# Reading an interface swap by swap: a minibinder on a cupin protein

What is being bound? The target is a cupin domain-containing protein from Actinomycetes; cupins take their name from a barrel-shaped fold.

Target sequence: MSDLEPDLESATIITPGLNDLIEANPIKADAYYAKRVFVGSKGRVTHIAFDADIELKEHATPSPIMVQVPSGCIDFLVRGTPHRLGAGGILYLPADVPHAVHSVEPSHVIVTFLPLEI

What is the binder? It is a minibinder of 63 residues.

Starting design: QQQQEEAIYIRVKINGKVFDFVALVETKKERKLLKDAFSALFYDLLEQGVDEVYFQIRVKKKR

Predicted complex (target, then binder):
Amino acid sequence: MSDLEPDLESATIITPGLNDLIEANPIKADAYYAKRVFVGSKGRVTHIAFDADIELKEHATPSPIMVQVPSGCIDFLVRGTPHRLGAGGILYLPADVPHAVHSVEPSHVIVTFLPLEI
Amino acid sequence: QQQQEEAIYIRVKINGKVFDFVALVETKKERKLLKDAFSALFYDLLEQGVDEVYFQIRVKKKR
Repeated sequence: MSDLEPDLESATIITPGLNDLIEANPIKADAYYAKRVFVGSKGRVTHIAFDADIELKEHATPSPIMVQVPSGCIDFLVRGTPHRLGAGGILYLPADVPHAVHSVEPSHVIVTFLPLEI
Repeated sequence: QQQQEEAIYIRVKINGKVFDFVALVETKKERKLLKDAFSALFYDLLEQGVDEVYFQIRVKKKR
């Protein structure tokens, strides 16, 4: 077996399930905590644990993002419209679209940063 | 006359390294500005691709 490089592309488990996700990054009081859980050539995945009532001011991300909420509830304010994501919610946001974030309750959120055409 | 001075206790962790701060603020506007500055930093660090970033921001009235 060669030790110089991997043999073949293979599947990568980012998280086996919700309980594992929660254990890896538990909710902390009055805090928000992001961990980068996957880096690939075509994107990256960040897990964010929010306590309730965290507010993040409006900003824009230079990458398109896919936002998934395995647990909890968050609001995304985009162009004056709140978009509420409960457990199981999924939202796609194009690059450079301003948004503000509010955690309605303690929440686990998965943000996938997608490739952008240069 | 009653003036409120608040201590904002901030813990930041970036790639396992911990930074603890205390900021004294006198107005709700100052408190909001500080929280907004930290949210901006949080996003900037996420975009830079750090392994982990943690913000804890707690408000207590100073004695």

How does it sit? One helix and one strand do most of the work. On the helix, the binder's Phe42 packs into a patch formed by the target's Tyr32, Ala34, Ile48 and Leu56. Beside it, the binder's Tyr43 rests on the target's Leu56 and His59, and its Glu47 reaches the target's His59 and Pro62. The binder's strand, residues 51 to 58, pairs backbone to backbone with target residues 30 to 36, and its Asp51 forms a salt bridge with the target's Arg36.

How far can this be trusted? The structures are computed, not measured, and every verdict on binding is a prediction that rests on a modelled interface. At each step, swaps are made to the working design, which changes only when a step is predicted to improve it.

## 1. F42R with Y43L

Are F42R and Y43L, made together on the helix, a favourable change for binding the target? Phe42 packs on the target's Tyr32, Ala34, Ile48 and Leu56, while Tyr43 covers its Leu56 and His59.

No, the pair is predicted to be strongly unfavourable, and the working design stays as it is. The model gives no reliable placement for either new side chain. A likely reason is that Arg42 brings a charge to a mostly greasy patch, though the two swaps are not separated here.

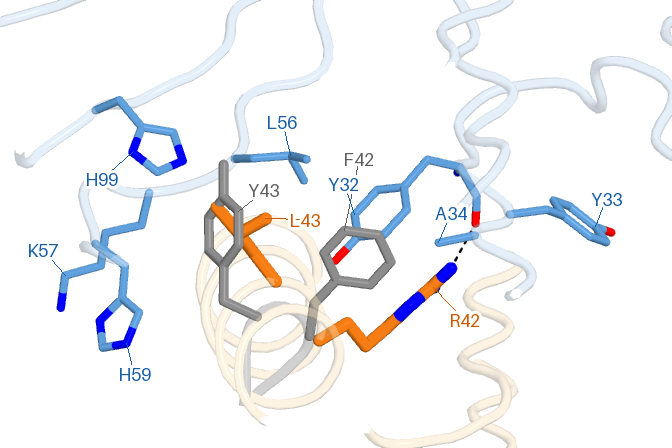
Close-up of F42R and Y43L near the target's Tyr32, Leu56 and His59, with the old side chains in gray, the new ones in orange and the target's residues in blue. Here and below, any dashes link polar atoms that lie close in one sampled model; the text counts only contacts that most of the models share.

## 2. Y54F

Is Y54F, on the binder's strand, predicted to leave the target bound more firmly than the working design does? Tyr54 packs on the target's Lys28, Ala31 and Tyr33, with no hydrogen bond from its hydroxyl in the model.

Yes, more firmly, by prediction, and Phe54 joins the working design. It keeps all three contacts, although the neighbouring Gln56 no longer packs on the target's Asp30. Perhaps a hydroxyl with no partner is better left out of a packed contact.

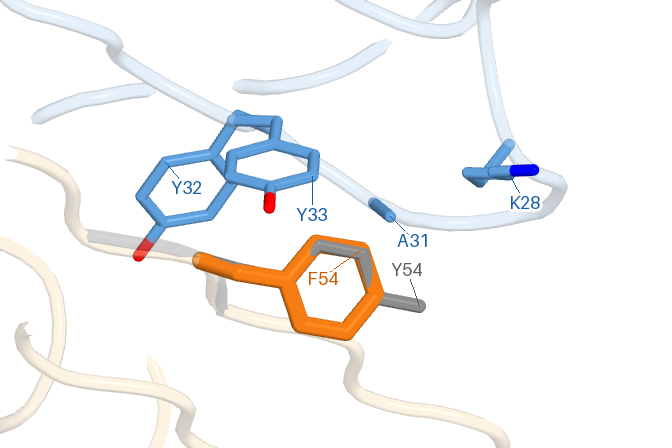
Close-up of Y54F beside the target's Lys28, Ala31 and Tyr33.

## 3. Y43S

Is Y43S favourable or unfavourable for binding? This helix residue, Tyr43, packs on the target's Leu56 and His59.

Unfavourable, the model predicts, so Tyr43 stays. Ser43 still meets His59 but loses Leu56. The binder's Ser39 also shifts its packing from the target's Leu56 to its Lys57. Serine is small and polar, so it probably covers less of the greasy surface than tyrosine's ring.

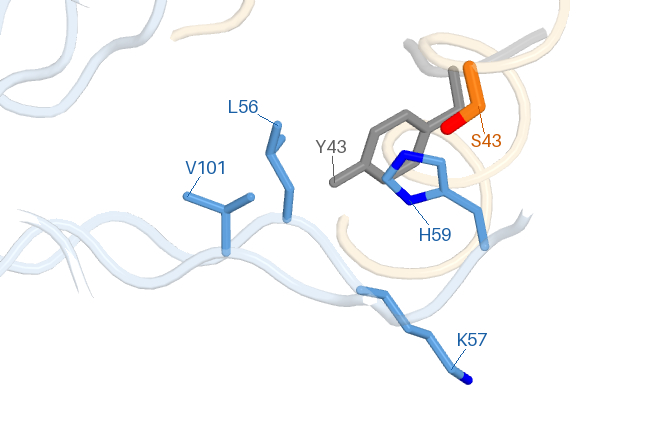
Close-up of Y43S near the target's Leu56, Lys57 and His59.

## 4. E47D with F55V

Would E47D on the helix and F55V on the strand together be a favourable change? Glu47 packs on the target's Pro62. Phe55 packs on the target's Tyr32 and pairs with it through the backbone.

No, the prediction is unfavourable, and neither swap is kept. Val55 holds both of its contacts, but Asp47 now only grazes the target's Arg44. Elsewhere, Tyr43 loses Leu56 and Leu46 loses its backbone hydrogen bond to Arg44. The weaker helix contacts fit the poorer prediction, but this step cannot say which swap is responsible.

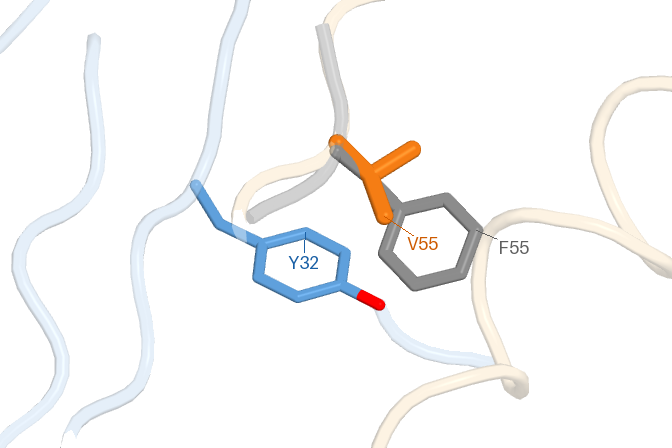
Close-up of F55V against the target's Tyr32.

## 5. F19Y with F55V and I57H

Are F19Y, F55V and I57H together predicted to leave the target bound more firmly? Phe19, on another strand, has no steady contact with the target. Phe55 packs on and pairs with the target's Tyr32, and Ile57 pairs with its Asp30 through the backbone alone.

Yes, more firmly, the model predicts, and all three swaps are carried forward. Val55 keeps its contacts, while His57 adds packing and a hydrogen bond to Asp30. The binder's Leu46 also comes to pack on the target's Ala34. A polar histidine plausibly suits an acidic neighbour better than isoleucine does, but the gain belongs to the trio.

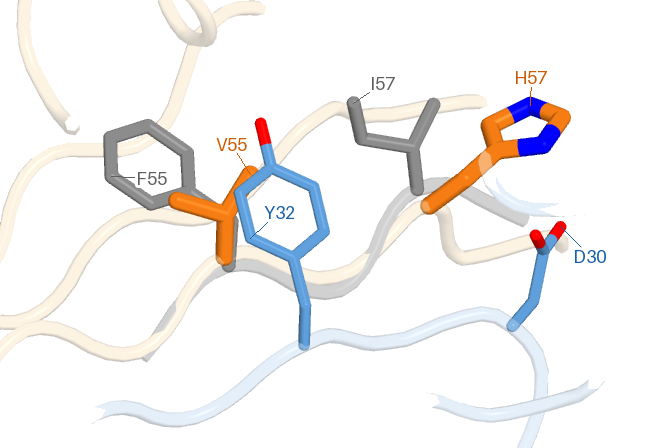
Close-up of F55V and I57H near the target's Asp30 and Tyr32.

## 6. L46R with E52D and F54I

Are L46R, E52D and F54I, taken together, favourable or unfavourable? Leu46 packs on the target's Ala34 and makes a backbone hydrogen bond to its Arg44. Glu52 hydrogen-bonds to the target's Tyr33 and packs on Tyr33 and Lys35. Phe54 covers Lys28, Ala31 and Tyr33.

Strongly unfavourable, by prediction, so all three are dropped. None of the new side chains has a dependable placement. Arg46 would bring positive charge close to the target's own Arg44, which may hurt, but the blame cannot be divided.

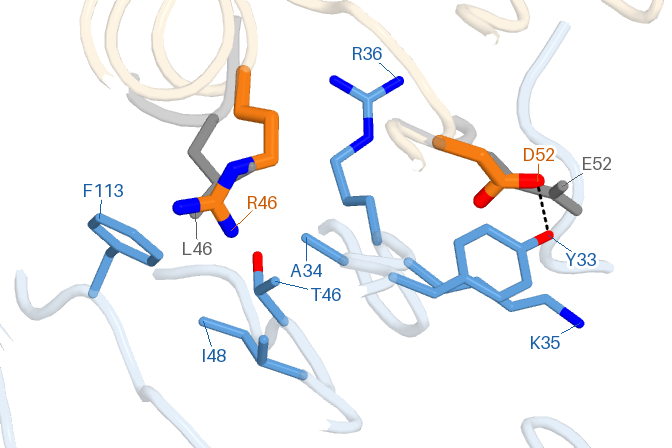
Close-up of L46R and E52D near the target's Tyr33, Ala34 and Lys35.

## 7. E47D

Is E47D, now alone, a favourable change? In the working design, Glu47 hydrogen-bonds to the target's His59, packs on His59, Thr61 and Pro62, and makes a backbone hydrogen bond to Arg44.

Neutral: the prediction is neither favourable nor harmful, and Glu47 stays. Asp47 repeats every one of those contacts. Both residues are acidic, which probably explains why the exchange matters so little.

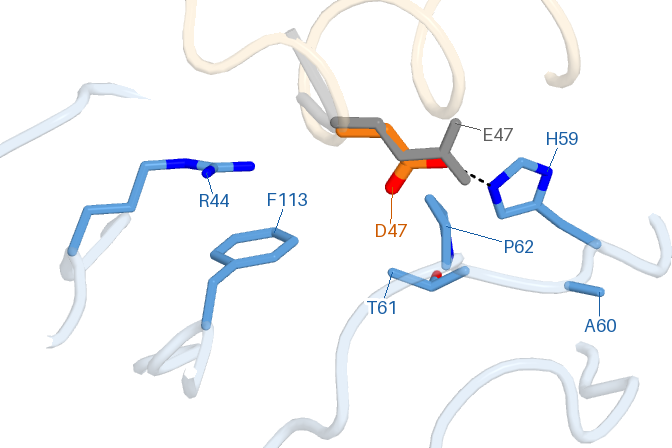
Close-up of E47D near the target's Arg44, His59, Thr61 and Pro62.

## 8. F42Y with Y43F and V53P

Are F42Y, Y43F and V53P predicted to leave the target bound more firmly? Phe42 fills the patch of Tyr32, Ala34, Ile48 and Leu56, Tyr43 lies on the target's Leu56 and His59, and Val53 pairs with its Ala34 through the backbone.

No, far less firmly, the model predicts, and the working design is unchanged. It cannot place any of the three with confidence. Proline generally fits poorly in a paired strand, so Pro53 is a reasonable suspect, though not a proven one.

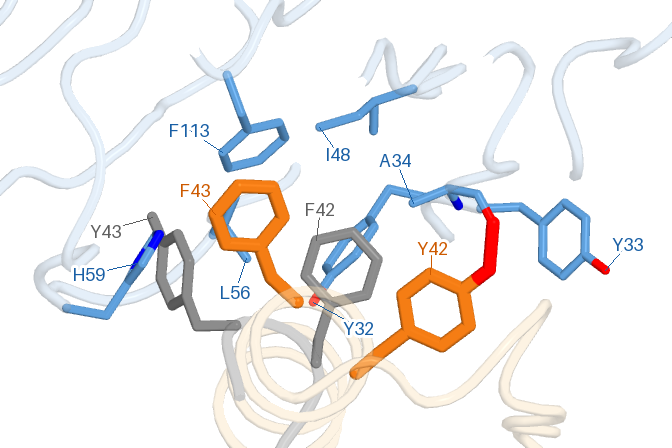
Close-up of F42Y and Y43F near the target's Tyr32, Leu56 and His59.

## 9. A40L with L46V

Are A40L and L46V, both on the helix, favourable or unfavourable for binding? Ala40 has no steady contact with the target. Leu46 packs on the target's Ala34 and makes a backbone hydrogen bond to Arg44.

Favourable, by prediction, and both swaps enter the working design. Leu40 now packs on the target's Lys57. Val46 keeps the backbone bond but trades Ala34 for Thr46 and Phe113, and Tyr43 gains a hydrogen bond to the backbone of Lys57. The larger Leu40 probably helps by covering surface that alanine leaves bare, but the two swaps are not tested apart.

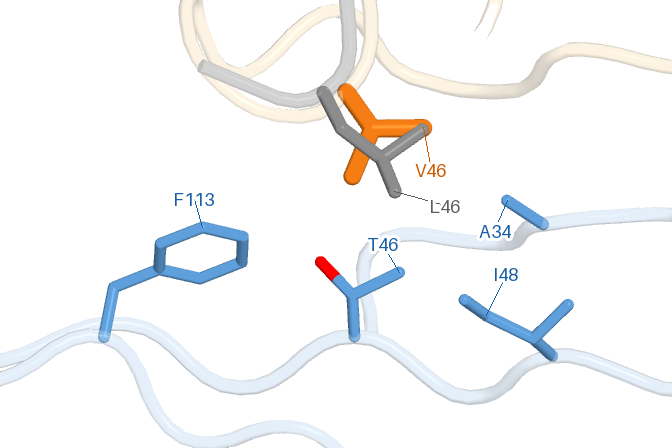
Close-up of L46V near the target's Ala34, Thr46 and Phe113.

## 10. K28E with E47D

Would K28E and E47D be a favourable change? The binder's Lys28 has no steady contact with the target. Glu47 hydrogen-bonds to the target's His59 and Thr61, packs on both and on Phe113, and keeps its backbone bond to Arg44.

Neutral, the model predicts, so neither is adopted. Glu28 is as idle as Lys28 was. Asp47 keeps the hydrogen bonds and packs on Pro62 instead of Phe113. Tyr43 gains His99 while Val46 loses Thr46, a mixed exchange in keeping with a level result.

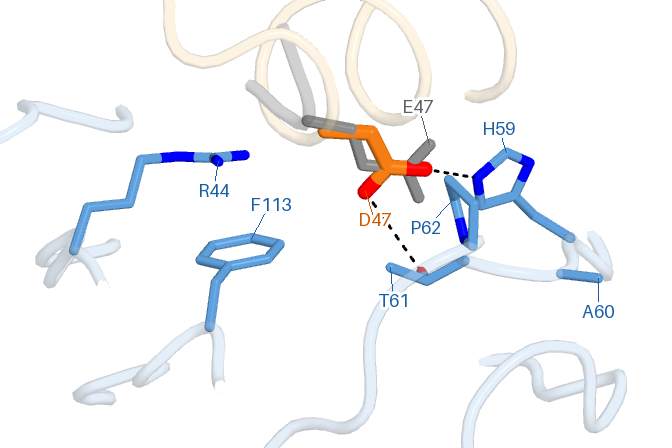
Close-up of E47D near the target's His59, Thr61, Pro62 and Phe113.

## 11. V18Y with Y43S and E47D

Are V18Y, Y43S and E47D predicted to leave the target bound more firmly? Val18 has no steady contact with the target. Tyr43 packs on the target's Leu56 and His59 and hydrogen-bonds to the backbone of Lys57, while Glu47 holds His59 and Thr61.

Just as firmly, by prediction, and the working design stands. Ser43 retains only His59, and Asp47 keeps its hydrogen bonds. Tyr18 finds no steady contact. The contacts do not explain why losing so much of Tyr43 costs nothing here.

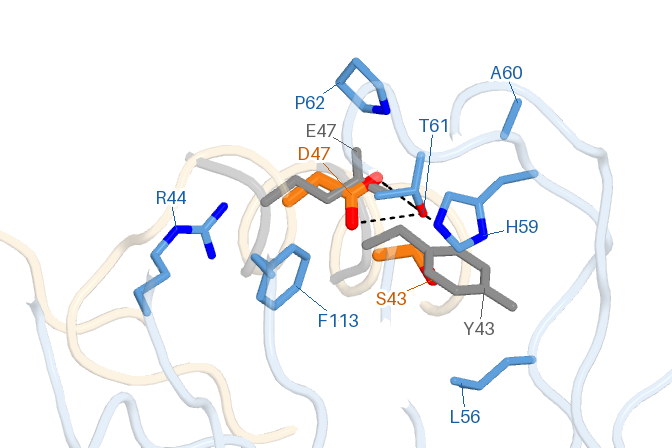
Close-up of Y43S and E47D near the target's Leu56, His59 and Thr61.

## 12. Y43L with F54M

Are Y43L and F54M favourable or unfavourable together? Tyr43 packs on the target's Leu56 and His59 and hydrogen-bonds to the backbone of Lys57. Phe54 packs on Lys28, Ala31 and Tyr33.

Neither; the prediction looks neutral, and both original residues stay. Leu43 keeps its packing but not the hydrogen bond, and Met54 keeps Lys28 and Tyr33 but not Ala31. Both newcomers are sizeable and nonpolar, which may be enough to hold the surface.

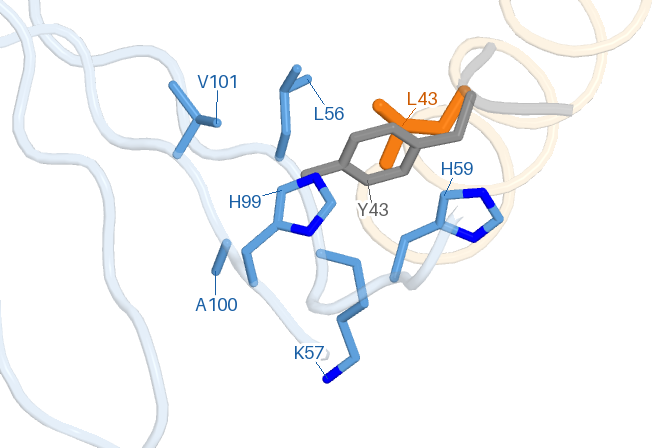
Close-up of Y43L near the target's Leu56, Lys57 and His59.

## 13. L40I with F42Q

Would L40I and F42Q be a favourable change? Leu40 packs on the target's Lys57, and Phe42 on its Tyr32, Ala34, Ile48 and Leu56.

No, the pair is predicted to be unfavourable and is set aside. Ile40 still packs on Lys57, but Gln42 keeps only Tyr32. A polar side chain is probably a poor match for the greasy residues it leaves uncovered.

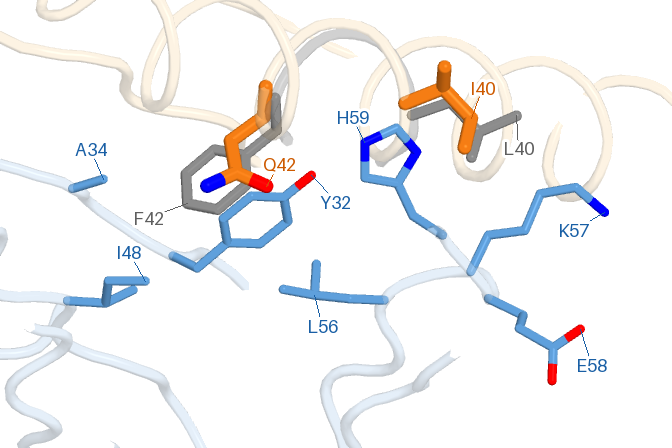
Close-up of L40I and F42Q near the target's Tyr32, Ile48, Leu56 and Lys57.

## 14. F42L

Is F42L alone predicted to leave the target bound more firmly? Phe42 touches the same four target residues: Tyr32, Ala34, Ile48 and Leu56.

No, far less firmly, the model predicts, and Phe42 remains. Leu42 keeps Tyr32 and Leu56 but loses Ala34 and Ile48. Leucine is greasy too, so the likely shortfall is its smaller size and missing aromatic ring.

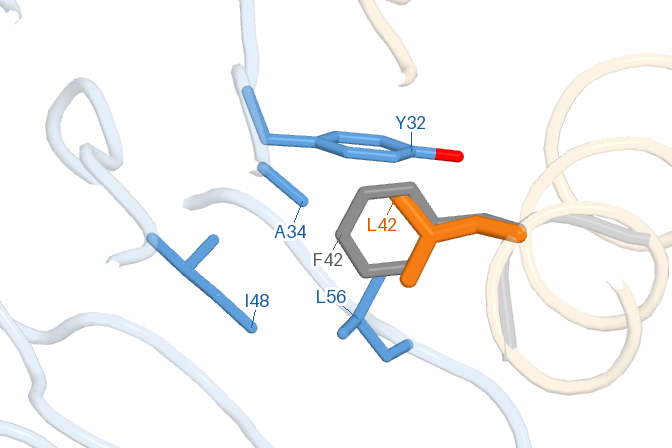
Close-up of F42L near the target's Tyr32, Ala34, Ile48 and Leu56.

## 15. L40A with V53L

Are L40A and V53L favourable or unfavourable? Leu40 packs on the target's Lys57, and Val53 pairs with its Ala34 through the backbone.

Strongly unfavourable, by prediction, so both are rejected. Ala40 hardly reaches the target, brushing only His59. Leu53 keeps its pairing and adds packing on Tyr32, yet Tyr43 loses both Leu56 and its bond to Lys57. Alanine is probably too small for position 40, but the contacts do not fully account for so large a drop.

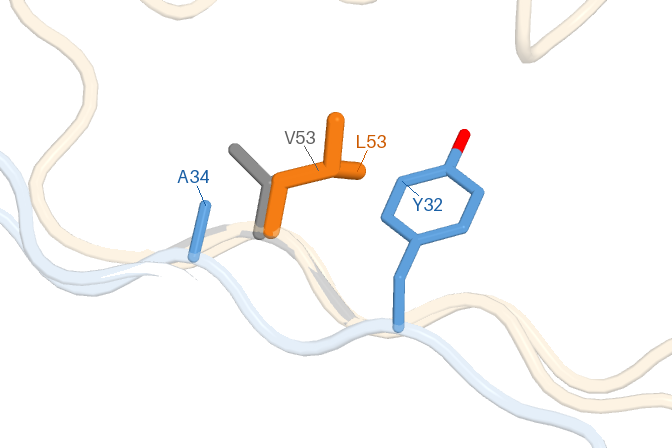
Close-up of V53L near the target's Tyr32 and Ala34.

## 16. E47D on the current working design

Is E47D a favourable change when made alone on this version? Glu47 hydrogen-bonds to the target's His59 and Thr61, packs on both and on Phe113, and makes its backbone bond to Arg44.

Neutral, the model predicts, and Glu47 is retained. Asp47 keeps all the hydrogen bonds and packs on Thr61 and Pro62, while Val46 loses Thr46. The shared negative charge again seems to matter more than the difference in length.

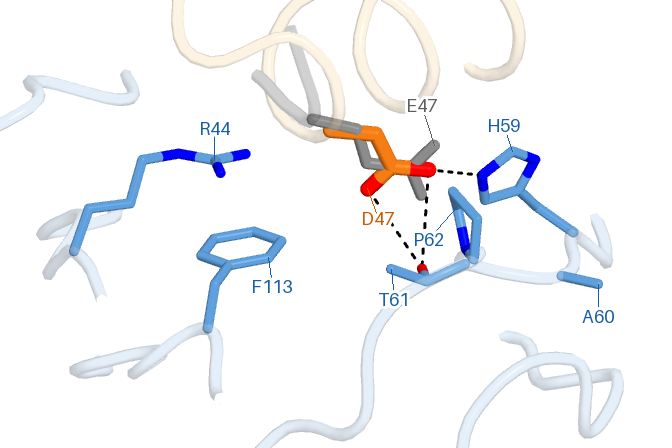
Close-up of E47D near the target's Arg44, His59, Thr61 and Pro62.

## Which design comes out best, and what does this target want?

The best design overall is the working design from step 9. It carries F19Y, A40L, L46V, Y54F, F55V and I57H, and is predicted to bind far better than the start.

Final design: QQQQEEAIYIRVKINGKVYDFVALVETKKERKLLKDAFSLLFYDLVEQGVDEVFVQHRVKKKR

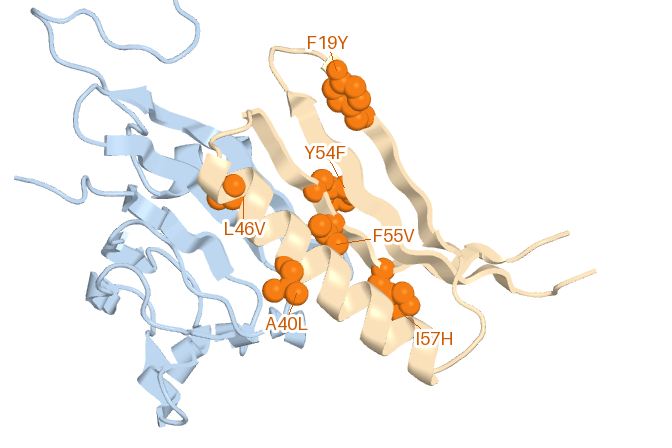
The whole final complex, with the target in pale blue, the binder in pale orange and the side chains that differ from the start as orange spheres.

Where does the interface lie? The predictions favor a large aromatic residue at binder position 42, over the target's Tyr32, Ala34, Ile48 and Leu56. Every substitute tried there falls short, and leucine does so on its own. Phenylalanine at 54 is favored over tyrosine, with methionine seemingly tolerated.

What suits the helix around position 42? Leucine at 40, over the target's Lys57, and valine at 46 arrive together in a favorable step, so their shares are unknown. At 47 an acidic residue serves, and aspartate matches glutamate whenever it is tested alone. Position 43 is less clear: serine is predicted to hurt early on, but not in a later combination, so tyrosine is a sound choice rather than a proven need.

And the strand? Its backbone pairing with target residues 30 to 36 is worth protecting. Valine at 55 and histidine at 57, near Asp30, belong to a successful trio, though valine also appears in a losing pair. Valine at 53 is the safe choice, since both steps that replace it fail in company.

What should be avoided? Polar or undersized residues at 42 above all, then proline within the paired strand and arginine at 46, with the caution that these last two were only tried alongside other swaps. Changes at 18 and 28, which do not touch the target, bring no predicted gain in the combinations tried.